Fitting an antibody to a cation transport ATPase

How does an antibody grip a surface where acidic groups, histidines and glutamines sit among small hydrophobic patches? Burying a polar group strips away its water, so the binder must offer replacement partners while also covering exposed carbon. That is the problem posed by the strands and loops of this target, a cation transport ATPase from Alcanivoracaceae, or possibly one domain of it. All structures and binding effects here are computed predictions, not measurements.

Target sequence: MEKITVKALKKRHAEHILLRSVTLSVCTVQVQLEGTLYWVVDEQGRVMRFNGPEHANNQLAFLPTDSASLVHQSAHAEMVGQPDGEVAPLDVPYNWRTNS

Starting antibody Fv: VH: QVQLVQSGAEVKKPGASVKVSCKAFGYTFTDPLIHWVRQAPGQGLEWVGWIGIKSGRTNYAQKFQGRVTMTRDTSISTAYMELSRLRSDDTAVYYCARDVGLGPILDIWGQGTMVTVSS VL: DIQMTQSPSSVSASVGDRVTIACRASESISSYLNWYQQRPGKAPQLLIYAASYLQSGVPSRFSGSGSGTDFTLTINSLQPEDFATYYCQQFKNKPYTFGGGTKLEIK

Predicted starting complex, target first:
Amino acid sequence: MEKITVKALKKRHAEHILLRSVTLSVCTVQVQLEGTLYWVVDEQGRVMRFNGPEHANNQLAFLPTDSASLVHQSAHAEMVGQPDGEVAPLDVPYNWRTNS
Amino acid sequence: QVQLVQSGAEVKKPGASVKVSCKAFGYTFTDPLIHWVRQAPGQGLEWVGWIGIKSGRTNYAQKFQGRVTMTRDTSISTAYMELSRLRSDDTAVYYCARDVGLGPILDIWGQGTMVTVSS
Amino acid sequence: DIQMTQSPSSVSASVGDRVTIACRASESISSYLNWYQQRPGKAPQLLIYAASYLQSGVPSRFSGSGSGTDFTLTINSLQPEDFATYYCQQFKNKPYTFGGGTKLEIK
Repeated sequence: MEKITVKALKKRHAEHILLRSVTLSVCTVQVQLEGTLYWVVDEQGRVMRFNGPEHANNQLAFLPTDSASLVHQSAHAEMVGQPDGEVAPLDVPYNWRTNS
Repeated sequence: QVQLVQSGAEVKKPGASVKVSCKAFGYTFTDPLIHWVRQAPGQGLEWVGWIGIKSGRTNYAQKFQGRVTMTRDTSISTAYMELSRLRSDDTAVYYCARDVGLGPILDIWGQGTMVTVSS
Repeated sequence: DIQMTQSPSSVSASVGDRVTIACRASESISSYLNWYQQRPGKAPQLLIYAASYLQSGVPSRFSGSGSGTDFTLTINSLQPEDFATYYCQQFKNKPYTFGGGTKLEIK
């Protein structure tokens, strides 16, 4: 699993930022950089947990991106042995804001 | 109706260049990325590269680095791929495809442009 | 580069049959795998994305499963329109490599 720290994201440009809703109030982040998907982690290598999409954007506002999406998966989509034709993740464009 | 429409077939000699266009309809052109994928006659699919339409940033498969240039003109919702120093093994159908925001997932494809390289 | 190996390279089947197509990655790609269908003379069409999610408009007889290195596409109760070539593609890391394809032919 590819991982990248917040510090290593400085002066980079993402193709995609994926804001993954874990619960109603918890969000994790993936970024695509130069064609590779990474999980955003802390300095101990643990996947960072943000207090929702707005908190994640505020913490990572230095990072420009071509595209950003909020991805919310149903609990059934996370379970092993999902039935055929199960509901796709809800993904919507996210208005990613950057500080200059 | 969301679609990608490509320019017509091309016949080129070895050593020439070709520029294929891909015009987008029915969606906000700047948000997704555009990928290019080729398919030699009777063969499988090969990824060539992508362009970020908003930024203009590009990323190419190493085997095409130095010979391929991807550009876009947002005023006419069109992406381009130019391949130079053509050789016979560049003969293929070239497709453009839209990349949705869940990662490199190609949901809408152009109809393809046949490029034939022959002496 | 991540190598994608599809098997079988071709399969003959009858309308109504159940068919499975395998795709194996040379390293773990988590669930970052797509399946495409290509009819002769046509552009590929997205069937399944992220290993198991059905693209809008694709019949429910198609399904995908797998994670890590081993993935399958299953077609239940084949229909005449399902005779085509199927490709997997990884999207974990560039180059976004495709499998060699599986041609599904009518028996």

The prefixes H: and L: mark the antibody's heavy and light chains, each numbered sequentially. Residues without a prefix belong to the target. Each variant is built on the best design so far and compared with it.

What happens with the swaps H:V100S and L:N93T, in CDR-H3 and CDR-L3?

Result: Predicted affinity rises sharply, and both swaps are carried forward. H:S100 only grazes H16, as the valine does, and L:T93 preserves a hydrogen bond and close contact with T36. Nearby, L:K92 gains contact with E2. These modest changes do not fully explain the gain, and neither swap can be credited alone.

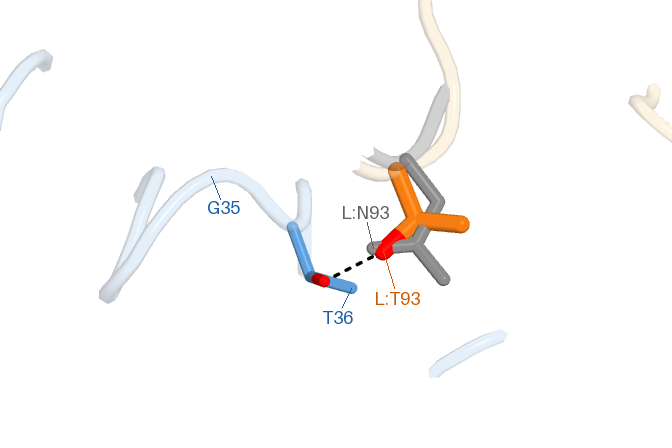
L:N93T beside G35 and T36, with the old side chain gray, the new one orange and target residues blue. The close-ups each come from a single predicted structure, whose polar contacts are dashed; only those that persist from model to model count as bonds in the text.

How does H:D31A in CDR-H1 fare with H:R57K in CDR-H2?

Result: Predicted affinity falls steeply. Beforehand, H:D31 skims D66 and S67, and H:R57 rests against H13. The variant cannot be placed reliably on the target, so its contacts offer no explanation.

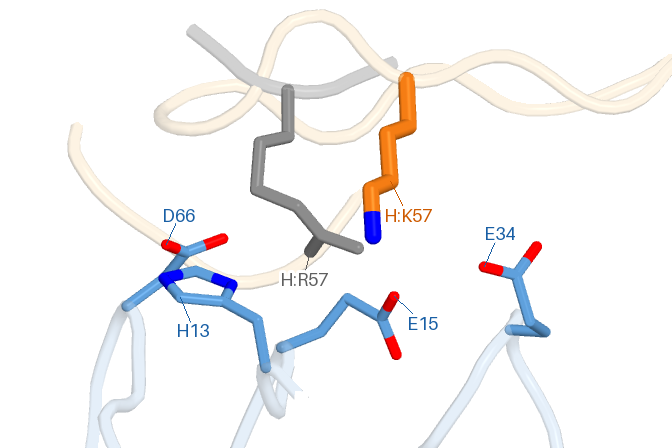
H:R57K with H13, E15, E34 and D66.

What about H:L33S in CDR-H1 with H:S100Y?

Result: There is a large fall in predicted affinity, and no dependable binding geometry. Serine may give up the leucine's cover of E15, or tyrosine may be too bulky beside H16.

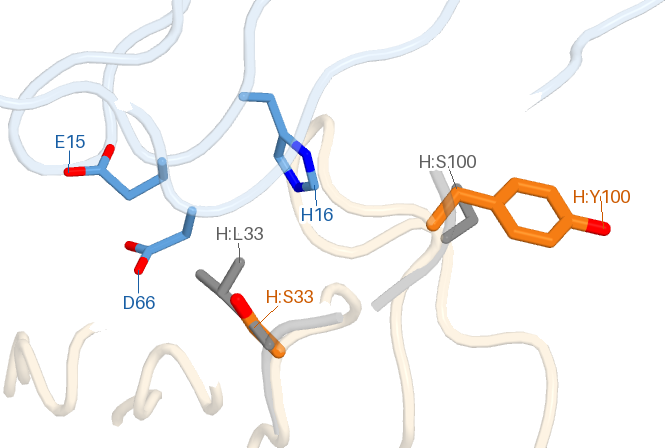
H:S100Y and H:L33S overlaid on the earlier pose, near E15, H16 and D66.

What follows from H:P104L in CDR-H3 plus L:T93S?

Result: Predicted affinity falls a long way. The leucine retains the proline's contact with Q32 and also reaches L37, but L:S93 loses the hydrogen bond to T36. Although H:G101 gains a backbone bond to H16, H:D99 loses its bond there, H:S55 loses its backbone bond to D66, and L:K92 leaves E2. Extra hydrophobic contact apparently cannot pay for a disturbed polar network.

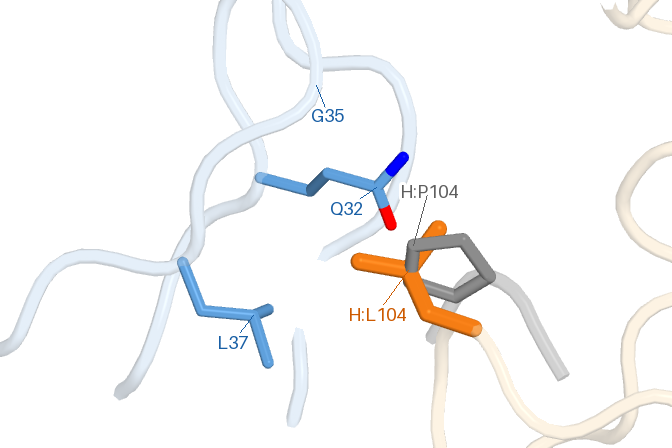
H:P104L with Q32, G35 and L37.

How does the design respond to H:D31P and H:R57L?

Result: Predicted affinity drops heavily, and the binding arrangement is uncertain. Proline constrains the backbone near S67, while leucine removes a positive charge beside H13 and its acidic neighbors. Either could be costly.

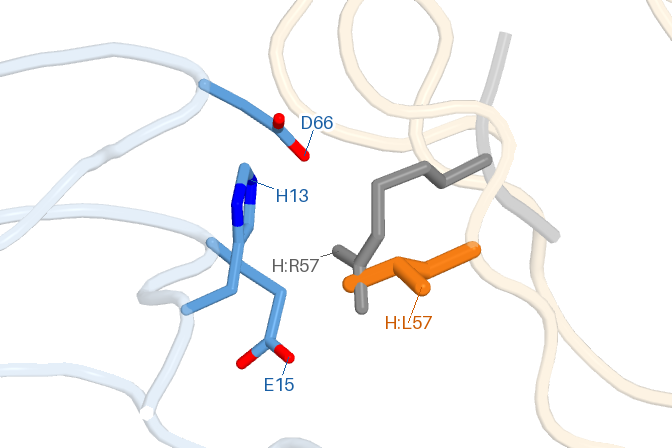
H:R57L with H13, E15 and D66.

What if H:R57E accompanies L:Y32H in CDR-L1?

Result: The pair greatly lowers predicted affinity and yields no trustworthy placement. Glutamate may be repelled by nearby acids, and the shorter histidine may not reproduce the tyrosine's hydrogen bond to Q30 and contact with L37.

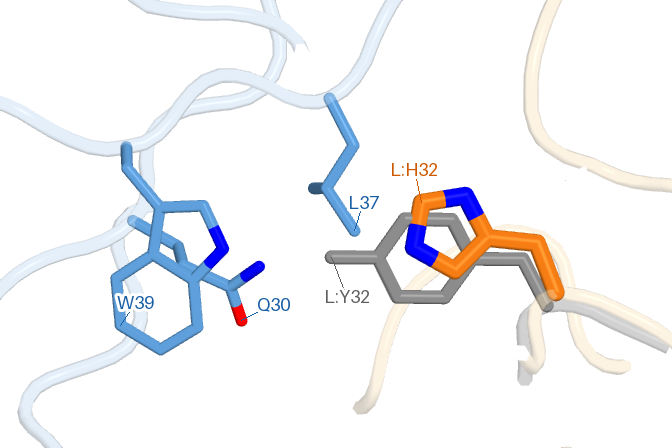
L:Y32H overlaid on the earlier pose, near Q30, L37 and W39.

And H:R57E with H:I53P, both in CDR-H2?

Result: Predicted affinity falls sharply. The antibody sits differently, with H:E57 touching R97 and bonding to the backbone of T98 in place of the arginine's contact with H13. Neither H:I53 nor H:P53 steadily engages the target. New contacts need not mean a better interface.

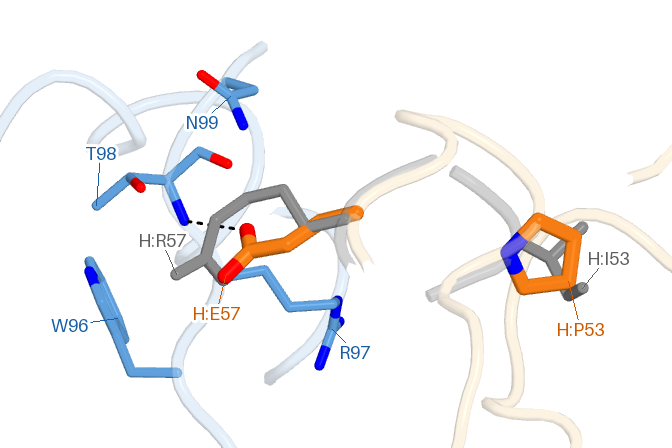
H:R57E and H:I53P near W96, R97, T98 and N99, with the old binder overlaid on the new pose.

What comes of H:R57D with H:G103A in CDR-H3?

Result: Predicted affinity is far lower, with no clear pose. Aspartate brings negative charge to an acidic area. Alanine adds a methyl where glycine lies lightly against H16, L18 and Q32, possibly crowding the loop.

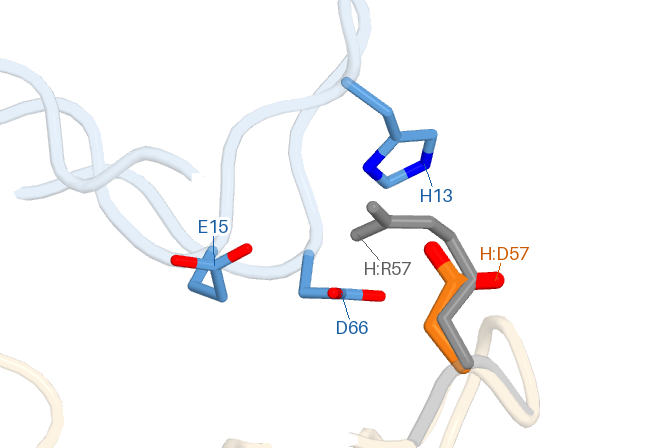
H:R57D overlaid on the earlier pose, near H13, E15 and D66.

How do H:R57S and H:S100L perform together?

Result: They send predicted affinity steeply down and leave the complex unresolved. Serine probably cannot reach H13 as arginine does, and leucine may suit the edge of H16 less well than a small polar residue.

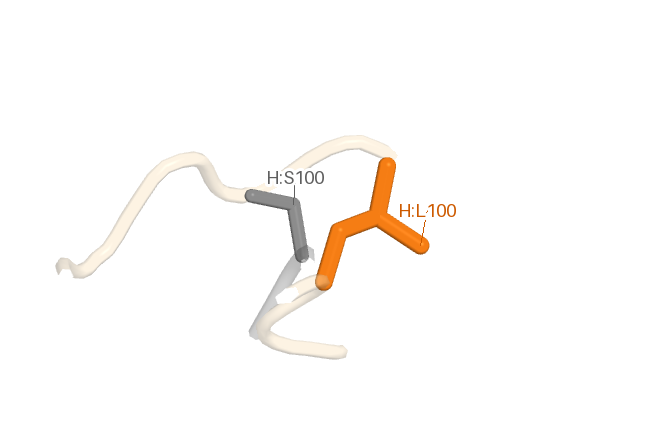
H:S100L overlaid on the earlier pose.

What is the effect of H:N59Y in CDR-H2 and H:D99T in CDR-H3?

Result: Predicted affinity falls greatly, and no reliable structure emerges. Tyrosine adds bulk where asparagine just reaches E34. Threonine removes the carboxylate with which H:D99 hydrogen-bonds to H16, a plausible source of the loss.

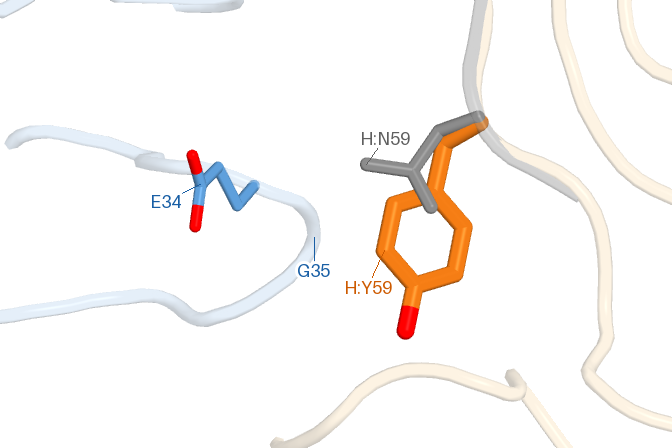
H:N59Y overlaid on the earlier pose, near E34 and G35.

What happens when H:R57S is paired with H:D99V?

Result: Predicted affinity again falls far, and the placement is doubtful. The replaced residues meet the histidines H13 and H16. Serine is much shorter than arginine, and valine's side chain cannot hydrogen-bond, so both contacts may suffer.

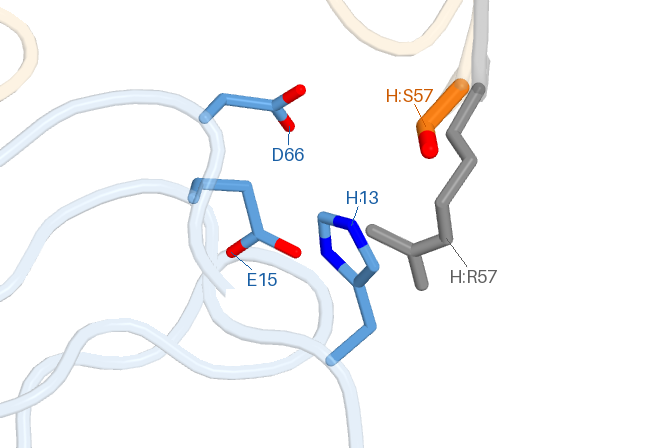
H:R57S overlaid on the earlier pose, near H13, E15 and D66.

Where does H:R57K with H:D99I lead?

Result: Predicted affinity falls substantially. Lysine still lies against H13, but isoleucine has no lasting contact with the target. The antibody shifts, separating H:P104 from Q32 and breaking a salt bridge between L:K92 and E2. The contacts point toward the missing aspartate, though they do not isolate it.

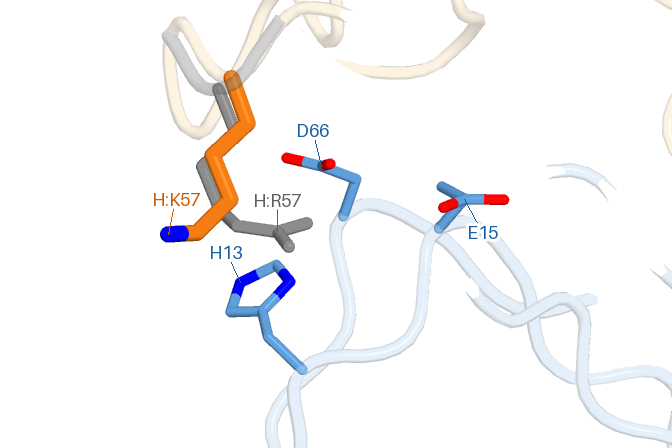
H:R57K with H13, E15 and D66.

What about H:D99P alongside L:K92G in CDR-L3?

Result: The fall in predicted affinity is large. Proline gives up H16, while glycine loses both the salt bridge to E2 and the backbone bond to L37. In the shifted complex H:F29 meets P93, but H:S55 loses its backbone bond to D66. Several polar links are traded for a nonpolar contact, apparently a poor exchange.

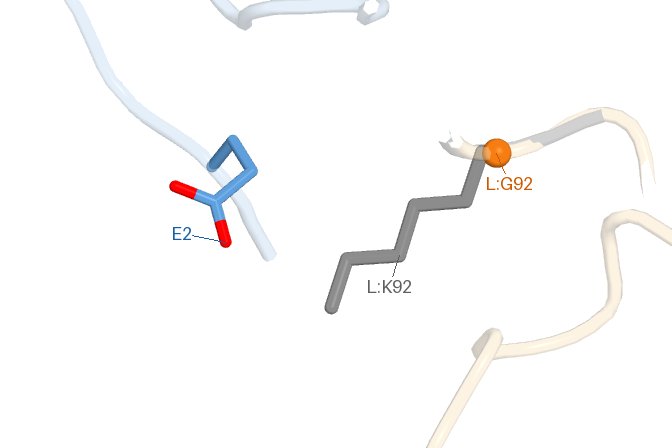
L:K92G with E2.

How does H:W50L in CDR-H2 combine with L:S52Y in CDR-L2?

Result: Predicted affinity drops severely, with no convincing pose. Leucine lacks the broad ring that tryptophan lays against E15, and tyrosine may not fit where serine hydrogen-bonds to E86.

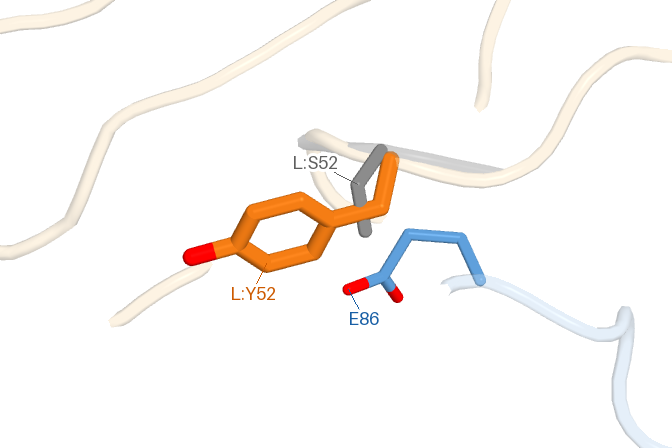
L:S52Y overlaid on the earlier pose, near E86.

What do H:L102V in CDR-H3 and L:Y53W in CDR-L2 do?

Result: Predicted affinity falls, though less drastically. Valine keeps the leucine's contact with D91 but exchanges V71 for L18. Tryptophan covers V87, A88 and P89 as tyrosine does, adding a bond to the V87 backbone. Losing V71 may outweigh that addition.

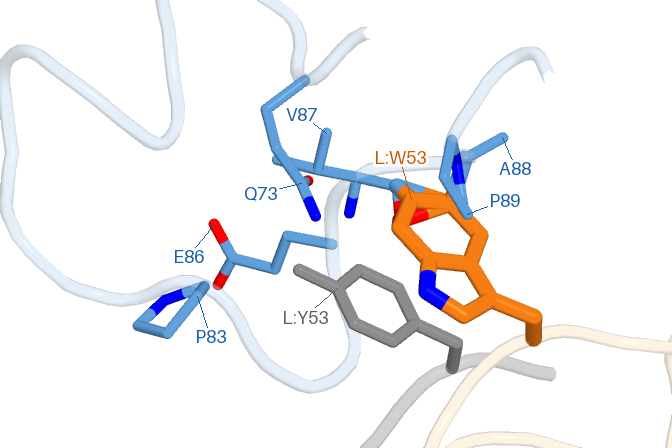
L:Y53W with Q73, E86, V87, A88 and P89.

What follows from H:P32Y in CDR-H1 and H:N59L?

Result: Predicted affinity rises, making this the best design so far. Tyrosine brushes P93, where proline has no steady contact, and leucine settles against E34 more fully than asparagine. Meanwhile L:K94 leaves E34, and the backbone bonds from L:K92 to L37 and L:K94 to G35 disappear. Added heavy-chain contact may compensate, but the contacts do not settle why.

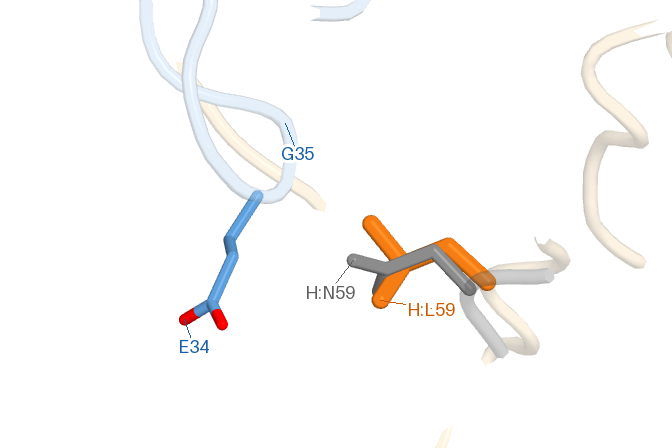
H:N59L with E34 and G35.

From there, what happens with H:R57K and the reversal H:L59N?

Result: Predicted affinity rises, and both swaps are kept. In the preceding design, H:R57 hydrogen-bonds to H13 and forms salt bridges with E15 and D66, whereas lysine simply rests against H13. H:N59 eases away from E34, and L:T93 loses its bond to T36. In return, L:K94 regains E34, and H:K54 gains contact and a backbone bond with D66. The benefit may lie in how these neighbors settle.

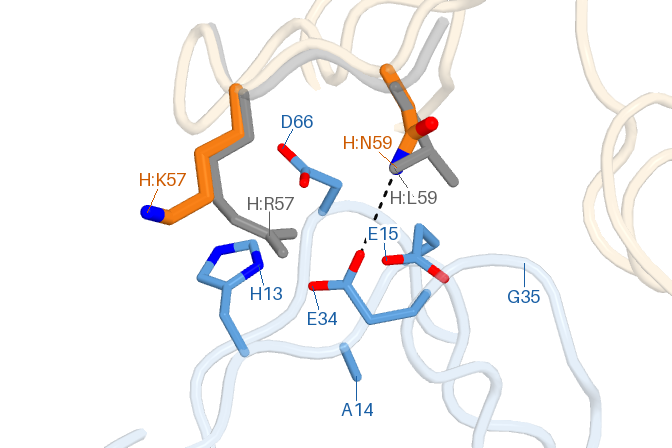
H:R57K and H:L59N with H13, E15, E34 and D66.

This last variant is the best overall, with predicted affinity far above the start. It carries H:P32Y, H:R57K, H:V100S and L:N93T.

Final sequence: VH: QVQLVQSGAEVKKPGASVKVSCKAFGYTFTDYLIHWVRQAPGQGLEWVGWIGIKSGKTNYAQKFQGRVTMTRDTSISTAYMELSRLRSDDTAVYYCARDSGLGPILDIWGQGTMVTVSS VL: DIQMTQSPSSVSASVGDRVTIACRASESISSYLNWYQQRPGKAPQLLIYAASYLQSGVPSRFSGSGSGTDFTLTINSLQPEDFATYYCQQFKTKPYTFGGGTKLEIK

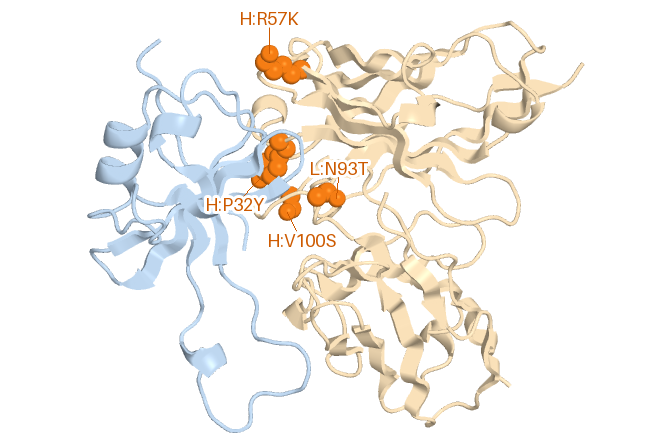
The final complex, with the target pale blue, the binder pale orange and side chains that differ from the start as orange spheres.

What, then, does this target want? The predictions favor an aspartate, H:D99, bonding to H16, with the hydrophobic H:L33 and H:W50 covering E15. Beside H13 they favor a long, positive side chain such as H:K57, although lysine also appears in two much poorer variants, so its partner swaps matter. Hydrogen bonds tie H:K54 and H:S55 to D66, H:D31 to S67 and H:G101 to S69, largely through the antibody's backbone. H:L102 supplies nonpolar reach to V71, and the compact H:P104 fits against Q32.

On the light chain, the predictions favor tyrosines: L:Y32 against L37, L:Y53 along the loop from E86 to P89, and L:Y96 bonding to Q32 and G35. The positive L:K94 pairs with E34. They disfavor replacing H:D99, putting acidic or neutral residues in place of H:K57, and adding bulk at H:S100. Because every variant changes two residues, each of these preferences remains an inference.